Nanobody binding to H-NS/stpA-binding protein 2 from Shimwellia

A helical tyrosine, flanked by isoleucines on one side and by an arginine and an aspartate on the other, marks the site considered here on H-NS/stpA-binding protein 2 from Shimwellia. The binder is a nanobody of 122 residues, and both chains are numbered sequentially, without an antibody numbering scheme. Every structure is a model, and every verdict on binding rests on a computed assessment of the interface rather than a measurement.

Target sequence: MLMTVLDYILKFRKINNLESLEKLFDHLNYSLTDSAEIINMYRAADHRRAELVSGGKLFDPGQVPKTIWRFVQ

Starting nanobody: QVQLQESGGGLVQAGGSLRLSCAASGTTSNILREGWYRQAPGKERELVAGITRGGRIRYADSVKGRFTISRDNAKNTVYLQMNSLKPEDTAVYYCAVLYYNPDSPEPYSFYWGQGTQVTVSS

Structure prediction before any mutation:
């Protein structure tokens, strides 16, 4: 059973700073092989990056304000 | 958008070598990672080798030491050098890329080549 975007968001939410987030992202990017899971993980990492650059504010999936994406990537 | 063209497959004797190429065209600056997958008849598609934008490379355990992935950024081409080929390497090999489109509400997608057949005879 494939992990969803939400599953990956919850995994990334155990991390509270960008440096540690990028280390977990790099590990997952290395270890995952399934294309759908890789996409879900990338979406979740962006979501968590958006939360961390917003002072740690939590957003539901799909609810990150567009103005915040300027500060992610 | 991006399109992928594989080449270099064919029939080779065990112990031989082949070099696969995957040429990318279109908006190639938005490719985030490239990989080679393979699928033998009756089996699931599996990752053979991958390379991230940052240059981190991984291989399936079954090909480590025999296969080498590399990228020529000037040509937008990824290669798979396959040495010491075995009959169990027989499969259709697919190039795949993870692509980022910032203008899409679902910005990540995988693009796949049409595949190239590699057949290793004993």
């Amino acid at each position: 059973m494939l992990m969803t975007v939400l599953d990956y968001i919850l995994k990334f939410r155990k991390i509270n700073n960008l440096e540690s987030l990028e280390k977990l992202f790099d590990h997952l990017n290395y270890s995952l092989t399934d294309s759908a899971e890789i996409i879900n993980m990338y979406r979740a990492a962006d979501h968590r990056r958006a939360e961390l650059v917003s002072g740690g504010k939590l957003f539901d999936p799909g609810q990150v304000p567009k103005t915040i994406w300027r500060f992610v990537q | 958008q991006v399109q992928l063209q594989e080449s270099g497959g064919g029939l080779v004797q065990a112990g031989g070598s082949l070099r696969l190429s995957c040429a990318a065209s279109g908006t190639t600056s938005n490719i985030l990672r490239e990989g080679w997958y393979r699928q033998a008849p009756g089996k699931e598609r599996e990752l053979v080798a991958g390379i991230t934008r940052g240059g981190r490379i991984r291989y399936a355990d079954s090909v480590k030491g025999r296969f080498t992935i590399s990228r020529d950024n000037a040509k937008n081409t990824v290669y798979l050098q396959m040495n010491s080929l075995k009959p169990e390497d027989t499969a259709v090999y697919y190039c795949a890329v993870l692509y980022y489109n910032p203008d899409s509400p679902e910005p990540y997608s995988f693009y796949w080549g049409q595949g190239t057949q590699v057949t290793v005879s004993s």

In the starting model, binder Leu32, Leu98 and Tyr108 surround that tyrosine, target Tyr42, while Phe110 covers the nearby isoleucines. Binder Arg33, Arg56 and Arg58 meet the target around Asn29 and Tyr30, and framework Tyr37 and Leu47 meet target Thr33. All changes are in the binder. Each mutant is compared with the parent, the best design up to that point, which is kept unless a replacement is stated.

1. With p.Arg58Ile/p.Leu98Tyr, predicted binding is greatly reduced, and no reliable pose emerges. In the parent, CDR2 Arg58 hydrogen-bonds to the backbone of target Tyr30 and Ser31, and CDR3 Leu98 lies against target Tyr42. An isoleucine side chain cannot make those bonds, and tyrosine may be too bulky at 98; either could be responsible.

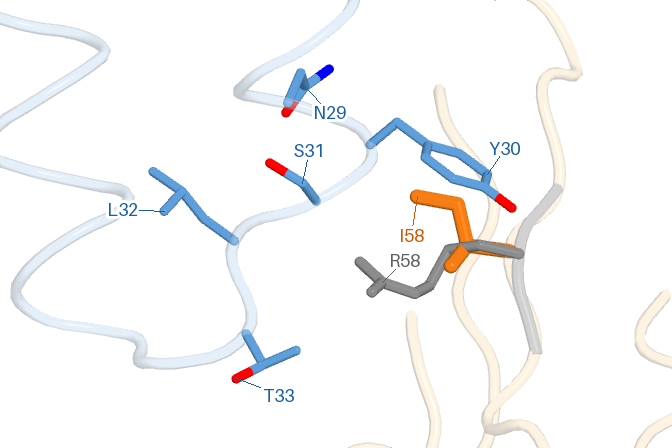
The p.Arg58Ile change, overlaid on the parent's pose near target Tyr30 and Ser31, with the old side chain gray, the new one orange and target residues blue. Each close-up shows one of several predicted models, with close polar atoms joined by dashes; some don't hold up in repeat predictions, and the text doesn't count them.

2. The CDR3 pair p.Tyr108Val/p.Phe110His sharply reduces predicted binding. Binder Tyr108 spans target Ile39, Tyr42, Arg43 and Asp46, hydrogen-bonding to the last, and Phe110 covers target Ser35, Ile38 and Ile39. The mutant cannot be placed with confidence, plausibly because valine lacks tyrosine's reach and histidine brings polarity to the isoleucines.

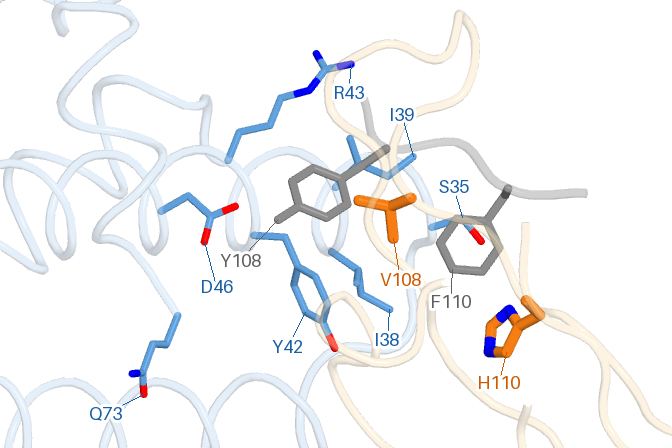
The p.Tyr108Val/p.Phe110His changes with target Ser35, Ile38, Ile39, Tyr42, Arg43 and Asp46.

3. For p.Leu32Trp/p.Leu98Phe, predicted binding is much reduced. Both binder leucines, in CDR1 and CDR3 respectively, rest on target Tyr42 in the parent. Two larger rings may crowd that tyrosine, although without a trustworthy pose this remains conjecture.

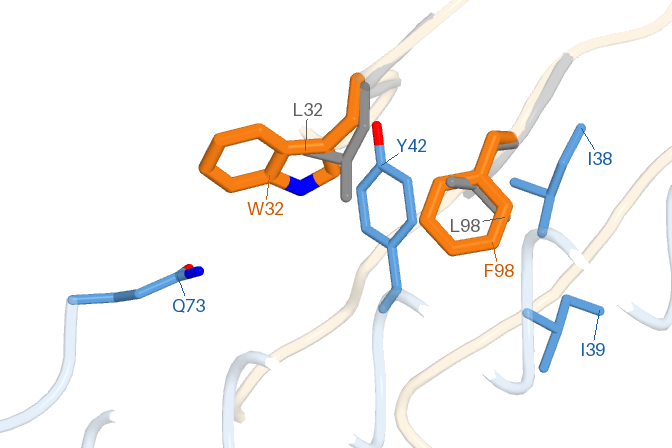
The p.Leu32Trp/p.Leu98Phe changes, overlaid on the parent's pose beside target Ile38, Ile39 and Tyr42.

4. The mutant p.Arg58Asn/p.Pro102Arg improves predicted binding and becomes the parent. Binder Asn58 gives up target Ser31 but still touches Tyr30 and bonds to its backbone, as an amide can. Nearby, binder Arg56 gains a salt bridge to target Asp26. CDR3 position 102 has no persistent contact before or after, so the visible differences lie in CDR2, though neither change is tested alone.

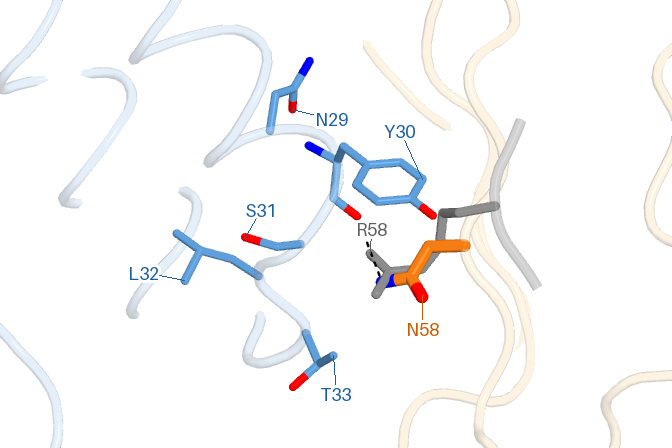
The p.Arg58Asn change beside target Asn29, Tyr30 and Ser31.

5. Introducing p.Leu98Arg/p.Tyr100Arg into CDR3 reduces predicted binding severely. Binder Arg98 still lies against target Tyr42. Arg100, replacing a tyrosine that only grazes target Gln73, forms a salt bridge with Asp46 but approaches the like charge of Arg49. The pose shifts, losing the hydrogen bonds from binder Arg33 to target Asn29 and from Asn58 to the Tyr30 backbone, along with the Leu47 contact on Thr33. The new bridge apparently cannot make up for this disruption.

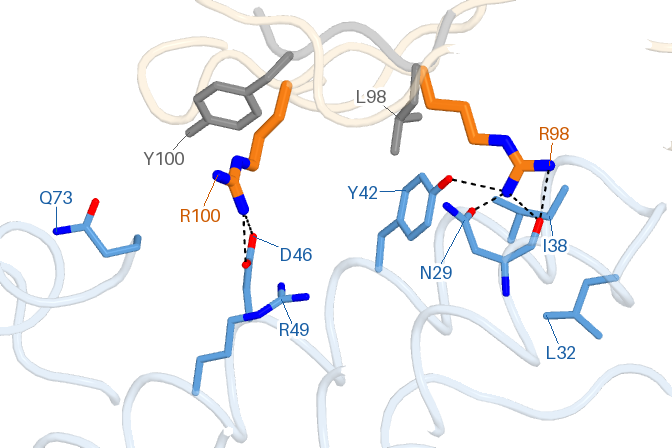
The p.Leu98Arg/p.Tyr100Arg changes, with the parent overlaid on the new pose, near target Tyr42, Asp46 and Arg49.

6. Under p.Leu98Lys/p.Ser109Val, predicted binding is again greatly reduced, with no dependable pose. CDR3 Ser109 only brushes target Ile39 in the parent. Suspicion therefore falls more on Lys98, which would put a charge where leucine makes a nonpolar contact with target Tyr42.

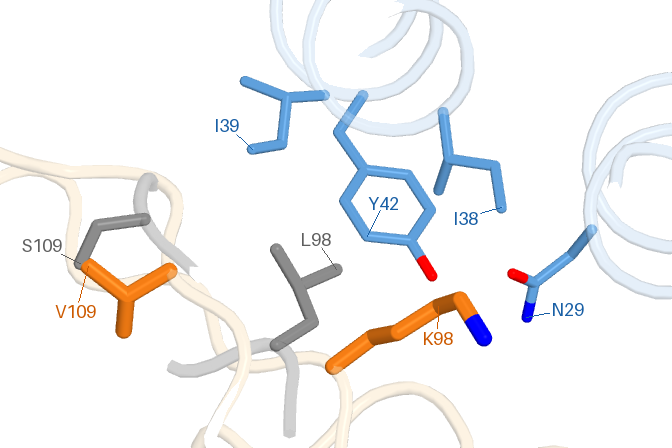
The p.Leu98Lys/p.Ser109Val changes near target Ile38, Ile39 and Tyr42.

7. The changes p.Ser109Arg/p.Phe110His reduce predicted binding. Binder Arg109, like the serine, hardly reaches target Ile39. His110 keeps target Ser35 and Ile39 but loses Ile38, while binder Tyr37 gains contact with Ser35. A polar ring may suit this largely nonpolar patch poorly. Since a pose survives here, His110 alone seems unlikely to explain the larger loss in mutant 2.

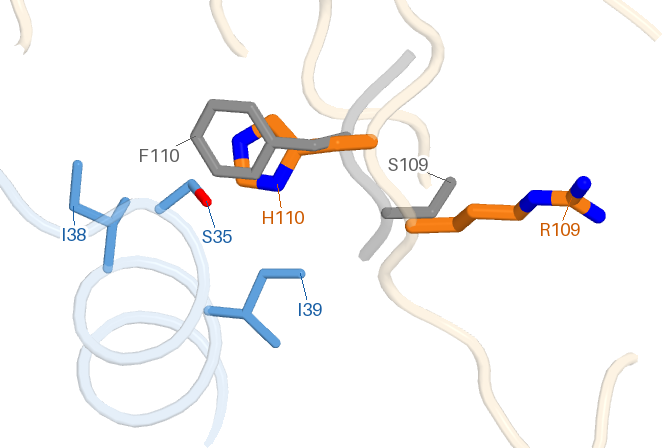
The p.Ser109Arg/p.Phe110His changes with target Ser35, Ile38 and Ile39.

8. Combining p.Leu98Met/p.Tyr108Ala leaves predicted binding heavily reduced and the pose uncertain. Methionine is a fairly conservative replacement beside target Tyr42. Alanine, however, removes both the ring that lies along the target helix and the hydroxyl available to Asp46, making it the likelier cause.

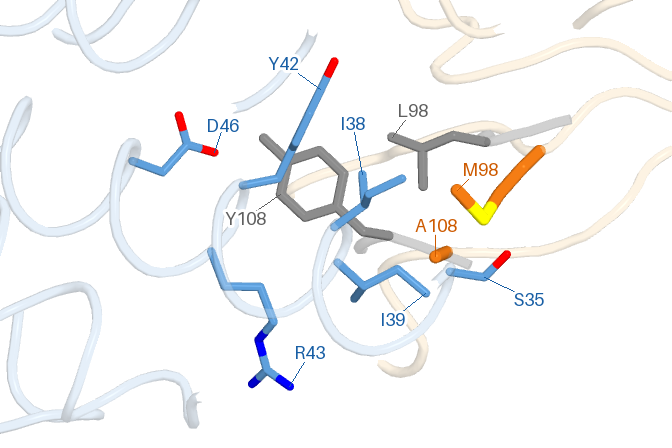
The p.Leu98Met/p.Tyr108Ala changes with target Ile39, Tyr42, Arg43 and Asp46.

9. With p.Leu98Trp/p.Tyr100Thr, predicted binding is steeply reduced, and no convincing complex is modelled. Binder Tyr100 has little contact to lose, whereas tryptophan must fit where leucine meets target Tyr42. Crowding is plausible, but an effect of Thr100 on the shape of CDR3 cannot be excluded.

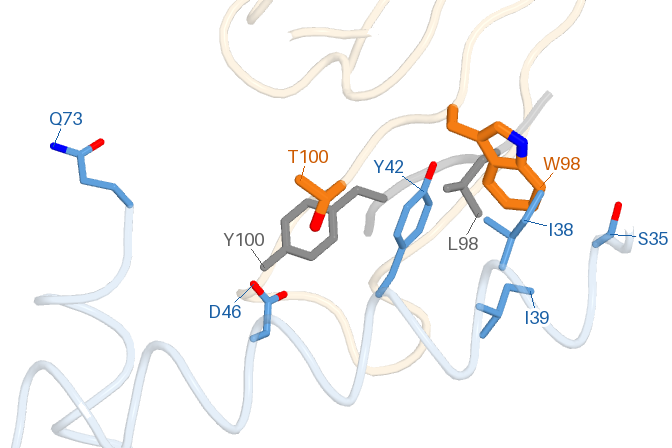
The p.Leu98Trp/p.Tyr100Thr changes near target Tyr42, Asp46 and Gln73.

10. On its own, p.Arg56Thr reduces predicted binding. In CDR2, threonine maintains contact with target Tyr30 and adds a hydrogen bond to it, but the salt bridge to Asp26 disappears. The long, positive side chain appears to serve this acidic edge better than a short hydroxyl does.

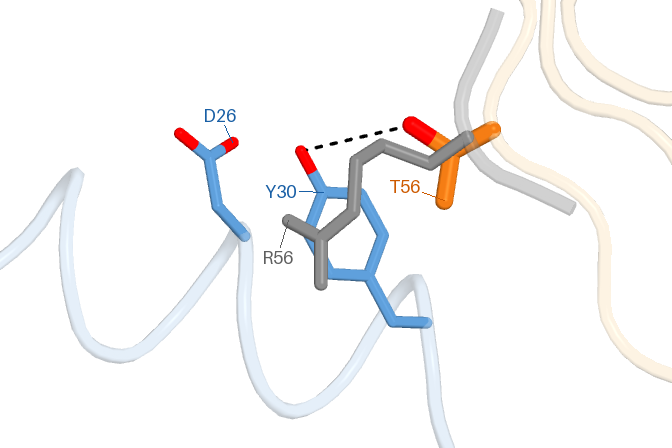
The p.Arg56Thr change with target Asp26 and Tyr30.

11. The pair p.Leu98Arg/p.Ser109Tyr yields greatly reduced predicted binding and no credible pose. A charge again replaces the leucine on target Tyr42, while a large ring replaces the serine near Ile39. Arg98 is shared with mutant 5, which suggests, without proving, that it is poorly tolerated.

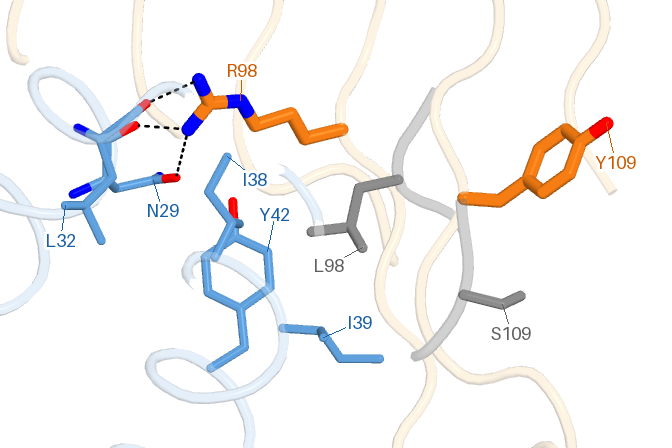
The p.Leu98Arg/p.Ser109Tyr changes near target Ile38, Ile39 and Tyr42.

12. For p.Thr52Met/p.Pro107Arg, predicted binding is improved, and both changes pass into the new parent. CDR2 Thr52 scarcely reaches target Asn29, whereas the longer methionine lies against both Asn29 and Tyr30. CDR3 Arg107 has no lasting contact, but its neighbours Glu106 and Tyr108 gain backbone hydrogen bonds with target Arg43, perhaps because removing proline lets the loop adjust. Binder Arg56 loses its bridge to Asp26, so that bridge is evidently dispensable here.

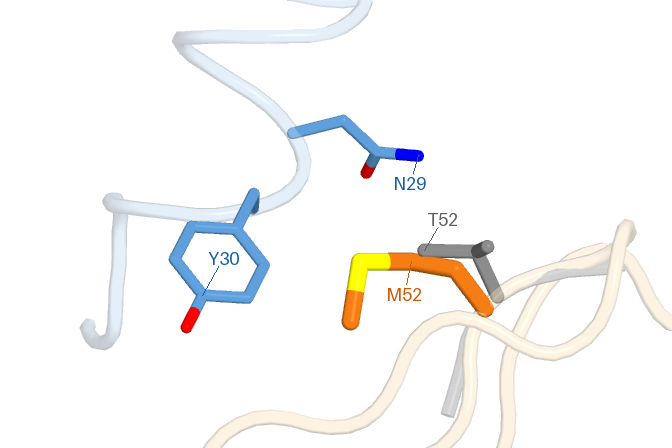
The p.Thr52Met change with target Asn29 and Tyr30.

13. The single change p.Leu32Arg improves predicted binding and is carried forward. Its own contact does not explain this, since CDR1 Arg32 only skims target Tyr42, where leucine was in close contact. The benefit may be indirect: binder Glu106 now rests against target Arg43, and Arg107 forms a salt bridge with Asp46.

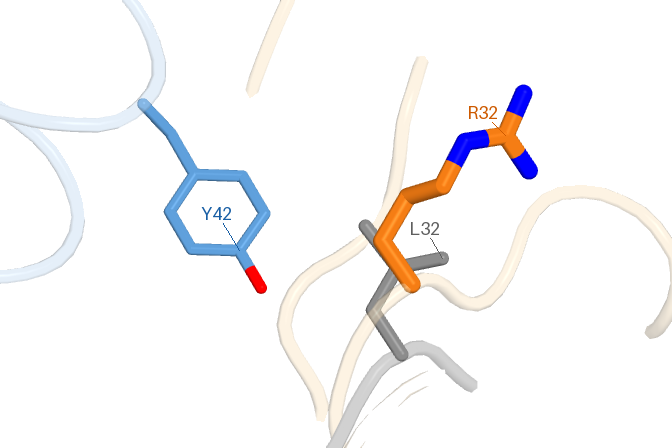
The p.Leu32Arg change beside target Tyr42.

14. With p.Tyr100Leu/p.Phe110Leu, predicted binding is improved, and this mutant takes over as parent. Binder position 100 remains at the fringe of target Asp46. Leu110 keeps Ser35 but relinquishes Ile38 and Ile39; elsewhere, binder Arg33 gains contact with target Tyr42, and Glu106 no longer rests against Arg43. These contacts do not clearly account for the gain. They do suggest that losing Ile38 is not what penalises mutant 7, leaving histidine's polarity or Arg109 as candidates.

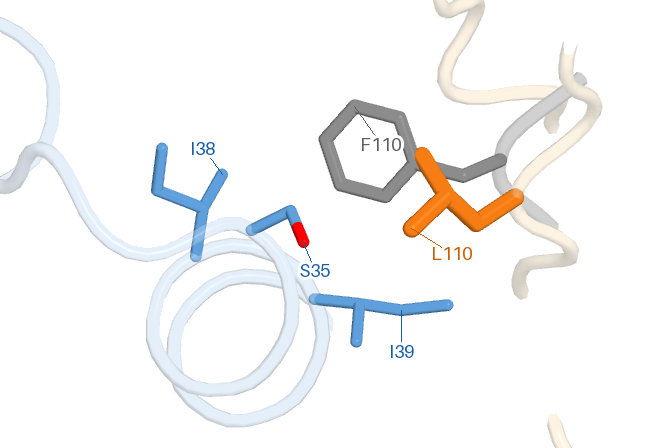
The p.Phe110Leu change near target Ser35, Ile38 and Ile39.

15. Making p.Pro105Trp/p.Tyr108His reduces predicted binding. CDR3 position 105 has no stable contact in either form. His108 preserves tyrosine's packing and its backbone bond to target Arg43, but not the hydrogen bond to Asp46. Binder Glu106 trades its backbone bond with Arg43 for a salt bridge, and Leu98 gains target Ile38. The shorter ring's failure to bond with Asp46 is a reasonable explanation, though Trp105 could also disturb the loop.

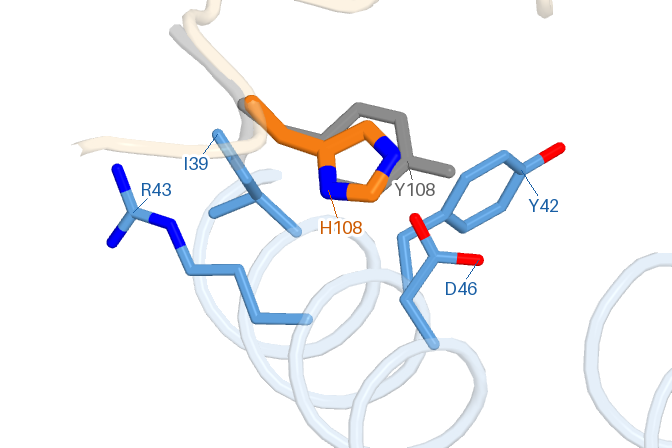
The p.Tyr108His change with target Ile39, Tyr42, Arg43 and Asp46.

16. After p.Met52Asn/p.Arg102Leu, predicted binding is reduced. Binder Asn52 keeps target Asn29 and hydrogen-bonds to Tyr42 but leaves Tyr30, while Leu102 just reaches target Gln73. Binder Arg56 also leaves Tyr30, regaining its bridge to Asp26, and Asn58 bonds to the backbone of target Leu32. Binder Arg33 and Tyr37 lose their bonds to the backbone of target Asn29 and Thr33, respectively. The new polar contacts seem insufficient to replace those bonds and the packing around Tyr30.

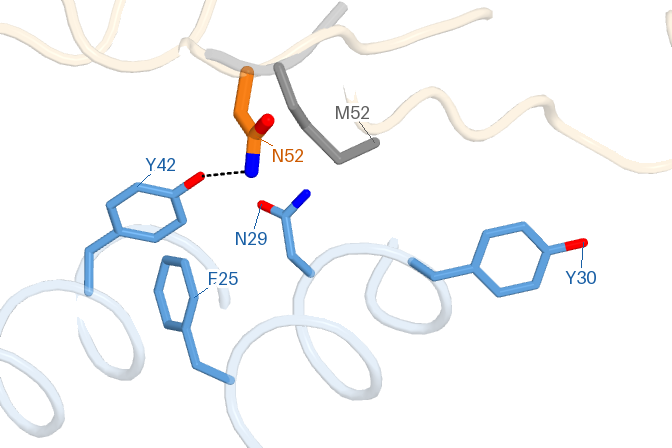
The p.Met52Asn change with target Asn29, Tyr30 and Tyr42.

The best design overall is mutant 14, which carries p.Leu32Arg/p.Thr52Met/p.Arg58Asn/p.Tyr100Leu/p.Pro102Arg/p.Pro107Arg/p.Phe110Leu. Its predicted binding is greatly improved over the starting nanobody, and its interface is modelled with confidence.

Final nanobody: QVQLQESGGGLVQAGGSLRLSCAASGTTSNIRREGWYRQAPGKERELVAGIMRGGRINYADSVKGRFTISRDNAKNTVYLQMNSLKPEDTAVYYCAVLYLNRDSPERYSLYWGQGTQVTVSS

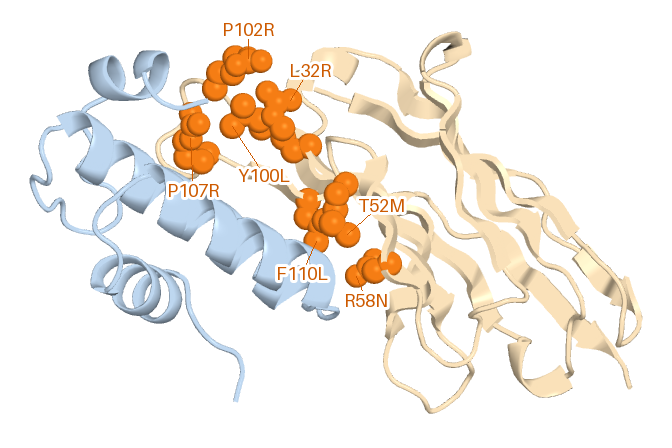
The whole final complex, with the target pale blue, the binder pale orange and side chains that differ from the start shown as orange spheres.

Along the target helix from Ile39 to Asp46, the predictions favor binder Leu98 against Ile39 and Tyr42, and Tyr108 with both its ring and its hydrogen bond to Asp46. Arg107 adds a salt bridge to Asp46 and rests on target Trp69, while the CDR3 backbone bonds with Arg43. Around target Asn29 and Tyr30, they favor a long nonpolar side chain at binder 52, arginine at 56 and an amide at 58 that reaches the backbone. Binder Arg33, Tyr37 and Leu47, never varied, hold the stretch around target Asn29 and Thr33. Arginine is preferred to leucine at binder 32, and leucine suffices at 110 beside target Ser35.

The predictions argue against smaller residues at binder 108, histidine at 110, short polar residues at 52 or 56, and any replacement tried at 98, whether aromatic, positive or methionine. Apart from those at 32 and 56, these preferences are inferred from paired changes. A new salt bridge is also a poor bargain in these models when it comes with the loss of established packing and backbone hydrogen bonds.